Mutating a minibinder against a Helicobacter Impact domain protein

The binder covers a patch of the Helicobacter Impact N-terminal domain-containing protein where two loops lie beside the glycine-rich start of a helix. The surface mixes exposed backbone with aliphatic side chains and several charged groups.

The target sequence is: MLQLQKTSQGFYEVKGSKFLSFLTPIEEFETTLQTLRAEHPKAVHFVTATRIKEVQICESFSDDGEPKGSSGVPTLNVLRGENLINVGAVSVRYFGGTLLGVGGLVRAYTQAIQEAVKNAKDLGLLFPYEELIQWEISPSYALLNQVLYLCEKSKIKILHRDFLSSSVKLTLSANIANKESFEALCESEAILLC

The starting design, a helical minibinder of 74 residues, is: GLTLFELYYVVGQSETLADLYDEFMEENYPDVSGENPSDEEFYYVEDNFPEILEGFKEYLKENGAYEEFLEATQ

Predicted complex (target, then binder):
């Protein structure tokens, strides 16, 4: 699965109709959509799709008044085909005076977003998704500095520290591989985790 | 088999396939297609998909575009 560092743009034109596409990190999607609606008051449609990784992949789309199935799903299919996650897509359409059939609309929305993806690739904006897990450990004060060192060595992020009377409760975050490396290092140093 | 949304994905990859799809629908299903496509086309195609897909494949063969369609479905 791939994620996006910053917004990428694309463009497609057919029979006078113009399709401006925006591929965004999901954190920027709602702001981008609101900005585009305000900046493009004469645009006829704002077609959207999203793919978000939570426990599972959650997808959404909107045709925004285009014929059902002609725009939102083609846009989502590009996100699926590129294995993109934690992204949103917006395509802004200006009507060109010549009507398009469903085939033409499907083609246009697909091409507009594919151009934004191509531009993201050309600019090196795509990067791997890594799933993070959280867990807790409670080292004694005697072991705390050694445990903190092994966290740094294993690329473990410390989210919270709760200083108790005889121990420190640490809330940790990492991918599964780094967690397993950390636990192996703790075992090799004879550090007992609780 | 190919699903309706998979057909739309394939059609979206080629201007030729998109144009031939619109020509096929206009010629064979004019009551649900045309210059102002609607949700009615989607529902009709969904309800009648096996027949419409086979008809479209035959239309592609008649127009020399069936091999392009097969490549795009891979």
């Amino acid at each position: 699965m791939l994620q996006l560092q910053k917004t990428s743009q694309g463009f497609y034109e057919v029979k006078g109709s113009k399709f401006l596409s925006f591929l965004t990190p999901i954190e920027e999607f709602e702001t981008t959509l609101q900005t585009l609606r305000a900046e493009h008051p004469k645009a006829v449609h704002f077609v959207t799709a999203t793919r978000i990784k939570e426990v599972q992949i959650c997808e959404s789309f909107s045709d925004d008044g285009e014929p059902k199935g002609s725009s939102g799903v083609p846009t989502l299919n590009v996100l699926r085909g590129e294995n993109l996650i934690n992204v949103g897509a917006v395509s802004v359409r200006y009507f060109g005076g010549t009507l398009l059939g469903v085939g033409g609309l499907v083609r246009a929305y697909t091409q507009a977003i594919q151009e934004a993806v191509k531009n993201a690739k050309d600019l090196g904006l795509l990067f791997p998704y890594e799933e993070l897990i959280q867990w807790e450990i409670s080292p004694s004060y005697a072991l705390l500095n050694q445990v903190l060192y092994l966290c740094e060595k294993s690329k473990i992020k410390i989210l919270h520290r709760d200083f108790l009377s005889s121990s420190v409760k640490l809330t940790l975050s990492a991918n599964i591989a780094n967690k397993e490396s950390f636990e192996a290092l703790c075992e090799s140093e004879a550090i007992l985790l609780c | 088999g190919l699903t309706l949304f998979e057909l739309y994905y394939v059609v979206g990859q080629s201007e030729t396939l998109a144009d031939l799809y619109d020509e096929f629908m206009e010629e064979n299903y004019p009551d649900v297609s045309g210059e102002n496509p609607s949700d009615e086309e989607f529902y009709y195609v969904e309800d009648n998909f096996p027949e419409i897909l086979e008809g479209f494949k035959e239309y592609l063969k008649e127009n020399g575009a069936y091999e392009e369609f097969l490549e795009a479905t891979q």

In the starting model, the binder's first helix lays Tyr8 against target Gly69, Val102 and Val106. Its second helix brings Ala18 and Asp22 to the target helix around Gly103, and its third lies along target Lys68. All structures here are computed, and whether a mutation strengthens or weakens binding is a prediction that no experiment has checked.

The first candidate is P50E, at a proline in the binder's third helix that makes no lasting contact with the target. It is predicted to bind more tightly and becomes the running best. The glutamate does not engage the target either, and binder Pro37 slips off target Pro67. The contacts do not explain the gain, though removing a proline may steady the helix.

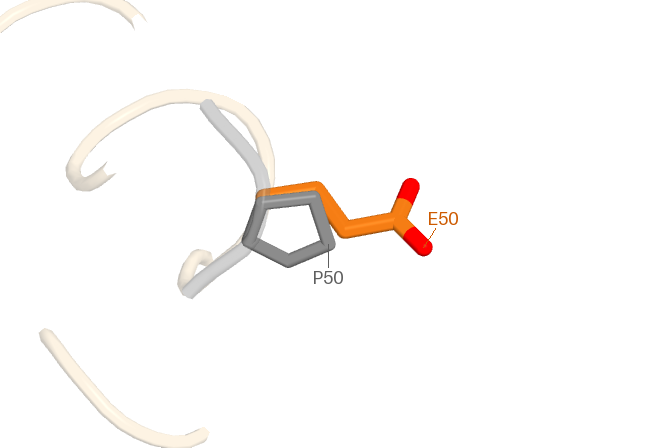
P50E is shown with the old side chain gray and the new one orange, and no target residue, blue in these close-ups, is near enough to draw. Each close-up shows one of several predicted models, with close polar atoms joined by dashes; a bond that most other predictions lack is treated as absent in the text.

A18K replaces the second-helix alanine that rests against target Gly103 and Arg107. The mutation is expected to hurt badly, and the model no longer places the binder with confidence. A methyl group fits close against a glycine, and there is probably no room for a lysine, whose charge would also sit near Arg107.

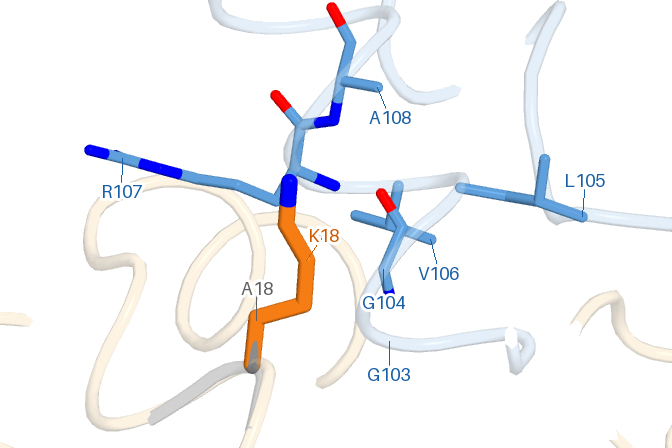
A18K is laid onto the earlier pose beside target Gly103, Val106 and Arg107.

F5L and V11F change the first helix, where Phe5 lies on target Gly69 and Val73 and Val11 only grazes Val106. The pair is expected to help, and both join the running best. Leu5 keeps only a light touch, but Phe11 settles against target Gly103 and Val106. Binder Tyr43 gains contact with target Lys68, while binder Gln13 loses its backbone hydrogen bond to Arg107. The new ring plausibly covers nonpolar surface that valine could hardly reach, although neither mutation is tested alone.

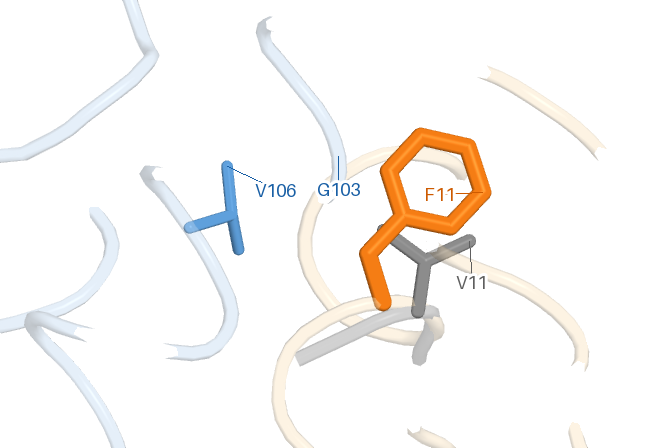
V11F is shown with target Gly103 and Val106.

E40D shortens a third-helix glutamate that has no regular partner on the target. Predicted binding is about the same, so the running best keeps Glu40. The aspartate also stays clear of the target, and an unchanged charge outside the interface presumably matters little.

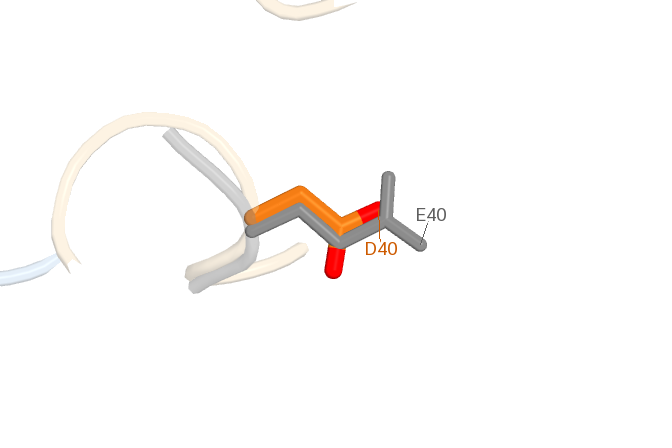
E40D is shown with no target residue close enough to draw.

The next candidate combines Q13F and D22L. Binder Gln13 brushes target Arg107, Thr110 and Gln114, while Asp22 sits against Gly101 and Gly103 and hydrogen-bonds to the backbone of Val102, Gly103 and Gly104. Binding is predicted to be far weaker, with no reliable placement of the binder. The first turn of a helix exposes backbone NH groups that a carboxylate can cap and a leucine cannot. That makes D22L the likelier cause, though Q13F may contribute.

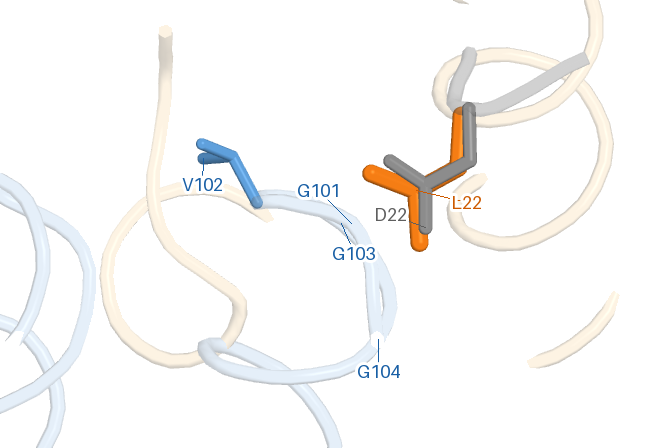
D22L is superimposed on the earlier pose at target Gly101 through Gly104.

N36M changes a binder loop residue with no stable contact, and D39A removes an aspartate that leans on target Lys68 and hydrogen-bonds to its backbone. Together they are expected to hurt. Met36 finds no partner, and Ala39 scarcely reaches Lys68. The lost hydrogen bond is a reasonable explanation, but an effect of methionine on the loop cannot be excluded.

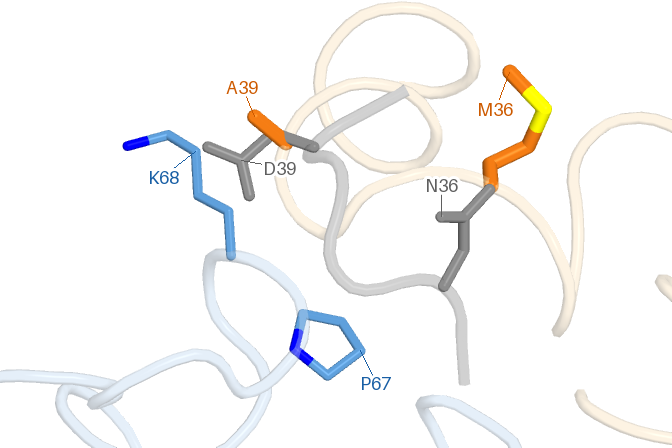
D39A and N36M are shown with target Pro67 and Lys68.

E35D is paired with V45L. In the running best, the binder's loop residue Glu35 forms a salt bridge with target Arg93, lies against Leu99, Leu100 and Leu105, and hydrogen-bonds to the Leu100 backbone, close to the like charge of Glu66. Binder Val45 has no persistent contact. This candidate is predicted to bind much more weakly. Asp35 keeps the salt bridge and leucine contacts, and Leu45 stays off the target, but binder Asp39 and Tyr43 both release Lys68. The larger residue at 45 may shift the third helix.

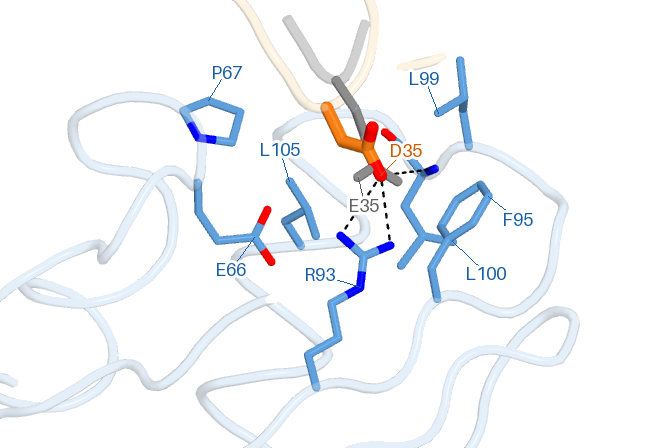
E35D is shown among target Glu66, Arg93, Leu99, Leu100 and Leu105.

L5V trims a leucine that only skims target Gly69 and Val73, while D22Q replaces the aspartate bonded to the start of the target helix. A large loss of binding is predicted, and no dependable complex emerges. Glutamine can accept hydrogen bonds, but it is longer and neutral, so the site may need aspartate's reach and charge. The share due to L5V is unknown.

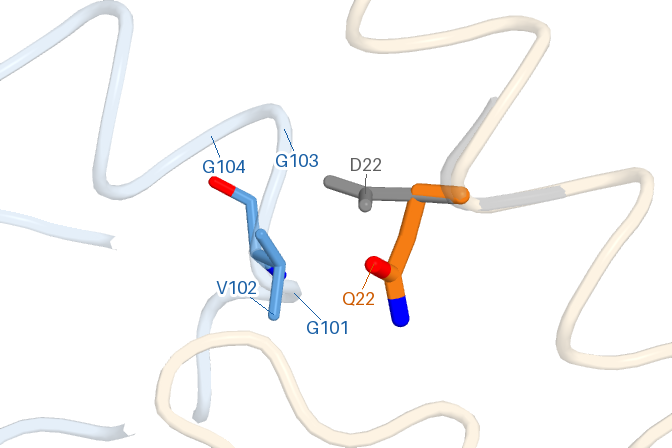
D22Q is laid onto the earlier pose beside target Gly101 through Gly104.

E35D now comes alone, shortening the glutamate that meets target Arg93 and the nearby leucines. It is expected to make little difference, and Glu35 stays. In this model Asp35 retains only the contact with Leu99, so the salt bridge seems dispensable, or its loss is offset by less repulsion from Glu66. The earlier drop therefore points to V45L, alone or in combination with E35D.

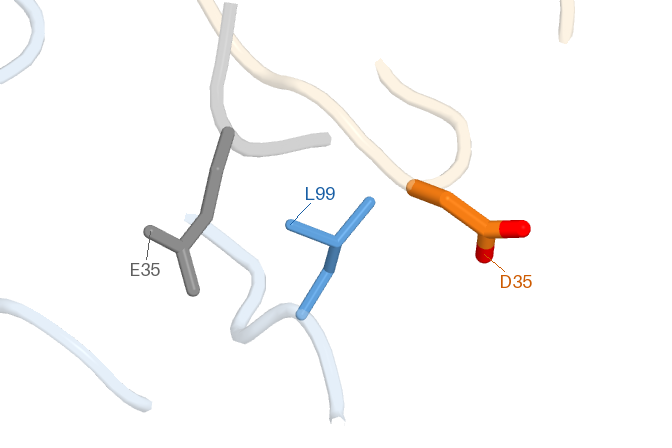
E35D is shown by target Leu99, with the old binder laid onto the new pose.

Y9L and F42R replace two binder aromatics, Tyr9 against target Asn77 and Phe42 against Lys68. The pair is expected to hurt considerably. Leu9 touches target Val73, Pro74 and Asn77, binder Leu5 gains Gly69, and Arg42 still meets Lys68, but binder Asp39 and Tyr43 lose that lysine. A positive charge beside Lys68 may unsettle this edge, and the added first-helix contacts do not rescue the candidate.

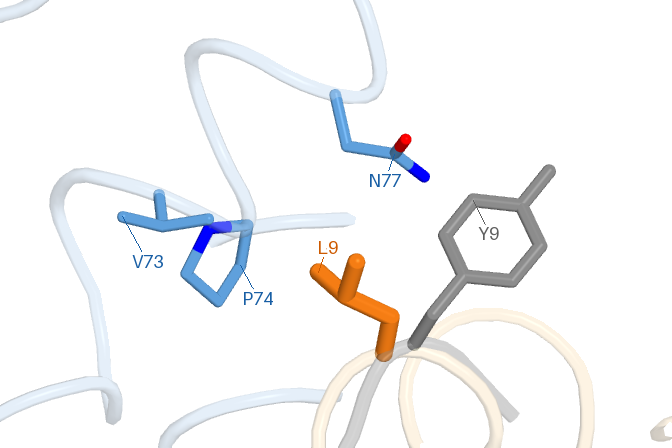
Y9L is shown with target Val73, Pro74 and Asn77.

E6D and Y8F both fall in the first helix, where Glu6 has no settled contact and Tyr8 nestles among target Gly69, Val102 and Val106. The candidate is predicted to bind far more weakly, and its position on the target becomes uncertain. Location makes Y8F the stronger suspect, yet no hydrogen bond to the target is seen for the lost hydroxyl, and aspartate at 6 could weaken the helix.

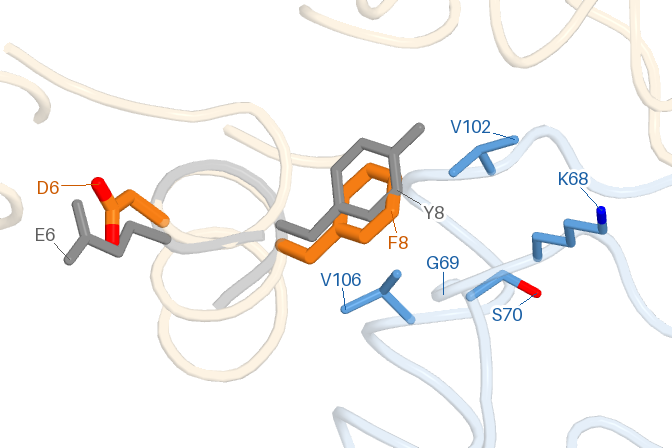
Y8F and E6D are shown with target Gly69, Val102 and Val106.

P37E alters a loop proline that now has no consistent contact, and Y43Q removes a ring lying against target Lys68. Weaker binding is predicted. Glu37 just brushes target Pro67 and Val102, while Gln43 leaves the interface. Losing the aromatic surface along the lysine's aliphatic stem may be the cost, though the two effects are not separated.

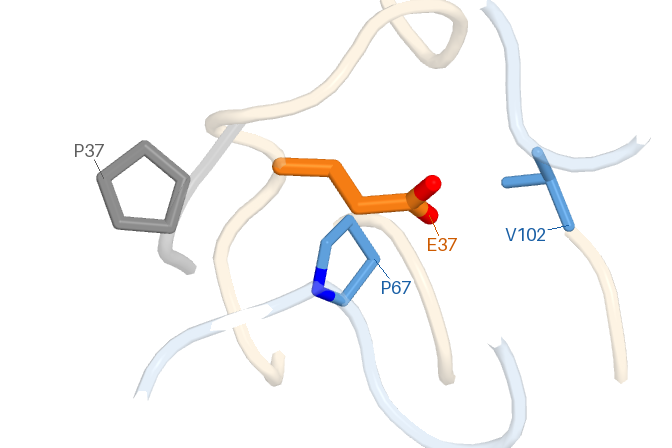
P37E is shown near target Pro67 and Val102, with the old binder laid onto the new pose.

S38T adds a methyl group to a binder loop serine that has no sustained contact with the target. It is expected to hurt severely. Thr38 makes no contact either, but binder Gly34 gains a backbone hydrogen bond with target Val102, and binder Asp39 and Tyr43 come away from Lys68. The branched side chain probably reshapes the turn into the third helix.

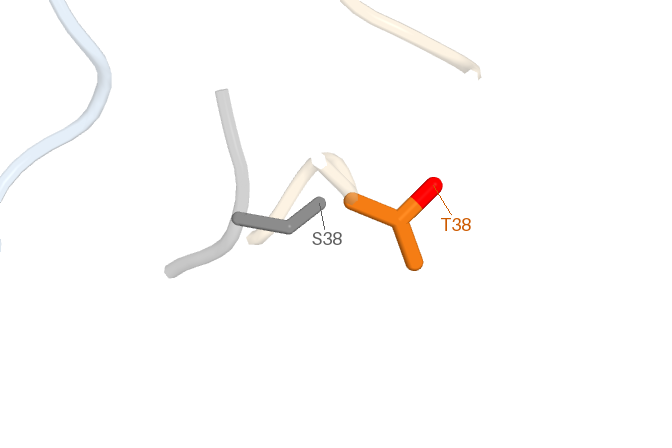
S38T is shown with no target residue within drawing range.

A18Q and F42E change the alanine against target Gly103 and the phenylalanine against Lys68. Predicted binding falls sharply, and the binder cannot be docked with any certainty. A glutamate might seem a good partner for lysine, but it gives up the ring's packing. Glutamine at 18 may also be too bulky, which would fit the result with lysine there.

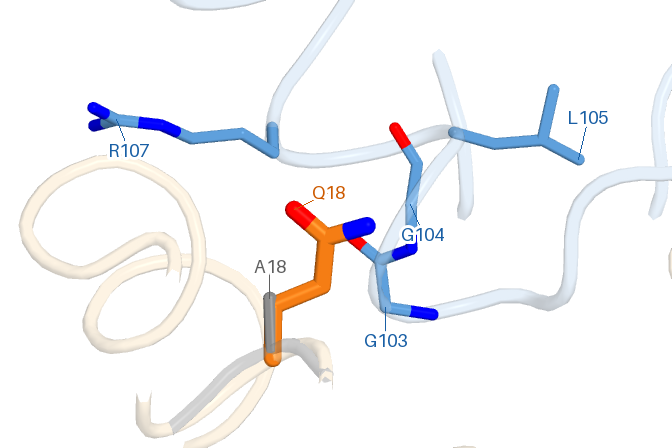
A18Q is superimposed on the earlier pose near target Gly103, Gly104 and Arg107.

P37L revisits the loop proline that sits clear of the target, and E41D shortens a third-helix glutamate resting on target Val102. This candidate is predicted to bind more tightly, and both mutations enter the running best. Leu37 lies against target Pro67, and binder Glu35 gains a backbone-to-backbone hydrogen bond with Leu100. Asp41 leaves Val102, and binder Asp39 loses its hold on Lys68, so that hold is not essential. Better seating of the loop may outweigh these losses, though neither mutation can be credited alone.

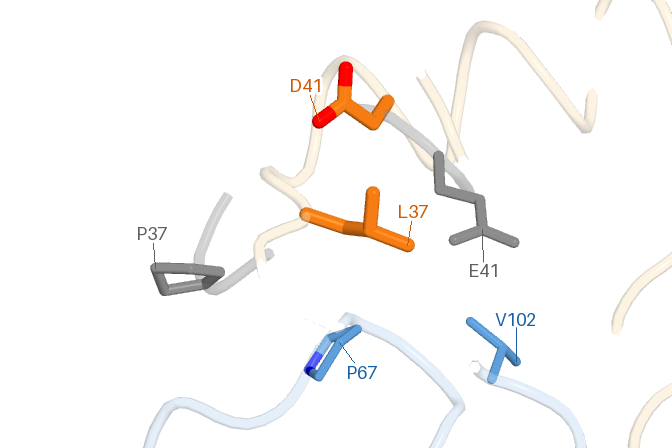
P37L and E41D are shown with target Pro67 and Val102, the old binder laid onto the new pose.

D22Y, on its own, replaces the aspartate that bonds to the backbone of target Val102, Gly103 and Gly104. It is expected to hurt greatly, and the model finds no convincing arrangement for the complex. This isolates position 22 and agrees with the leucine and glutamine candidates: the start of the target helix appears to need a compact carboxylate.

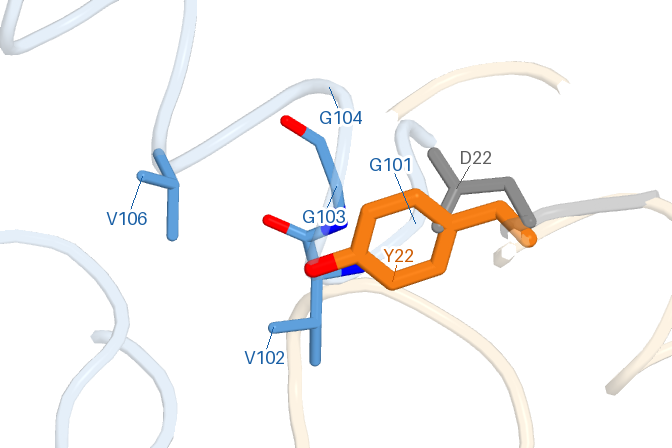
D22Y is laid onto the earlier pose beside target Gly101 through Gly104 and Val106.

E15N and E35K replace two binder glutamates, Glu15 against target Arg107 and Glu35 paired with Arg93 and lying along Leu99 and Leu100. The candidate is predicted to bind much more weakly. Asn15 keeps its contact with Arg107 and adds a hydrogen bond, whereas Lys35 holds only Leu99. Aspartate at 35 lost similar contacts without penalty, so the likelier causes are a positive charge near Arg93, the loss of negative charge near Arg107, or both.

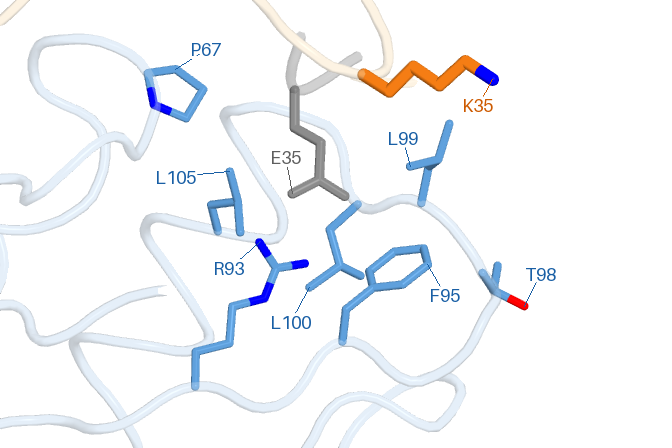
E35K is shown with target Arg93, Phe95, Leu99 and Leu100.

The best design overall carries P50E, F5L, V11F, P37L and E41D. It is predicted to bind far more tightly than the start, with a confidently modelled interface.

Its sequence is: GLTLLELYYVFGQSETLADLYDEFMEENYPDVSGENLSDEDFYYVEDNFEEILEGFKEYLKENGAYEEFLEATQ

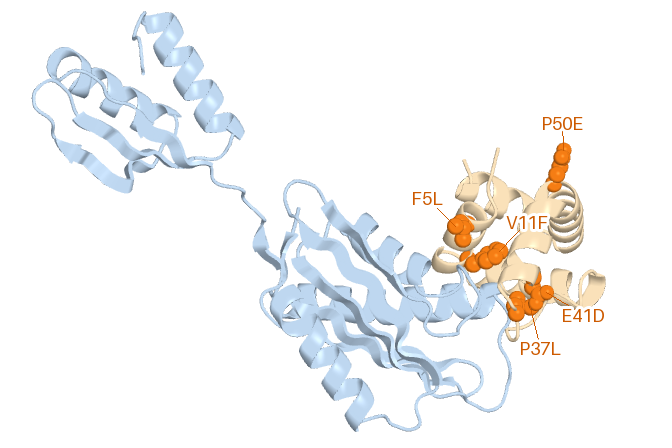
The whole final complex has the target pale blue, the binder pale orange and the side chains that differ from the start as orange spheres.

The predictions favor a binder anchored on the start of the target helix, with aspartate at binder position 22 capping the backbone of Val102 through Gly104 and a small residue at 18 against Gly103. Beside that anchor they favor aromatic cover for target Val106 from binder Tyr8 and Phe11. In the binder loop, either acid serves at 35, and leucine at 37 reaches target Pro67. Rings at binder 42 and 43 lie against target Lys68, and binder Glu15 lies beside Arg107. The preferences at 8, 11, 15, 37, 42 and 43 rest on paired mutations and are less certain.

The models argue against replacing binder Asp22, enlarging Ala18, or facing the target's lysine and arginines with more positive charge. They also favor care away from direct contact: glutamate over proline at binder position 50, serine over threonine at 38, and probably valine over leucine at 45.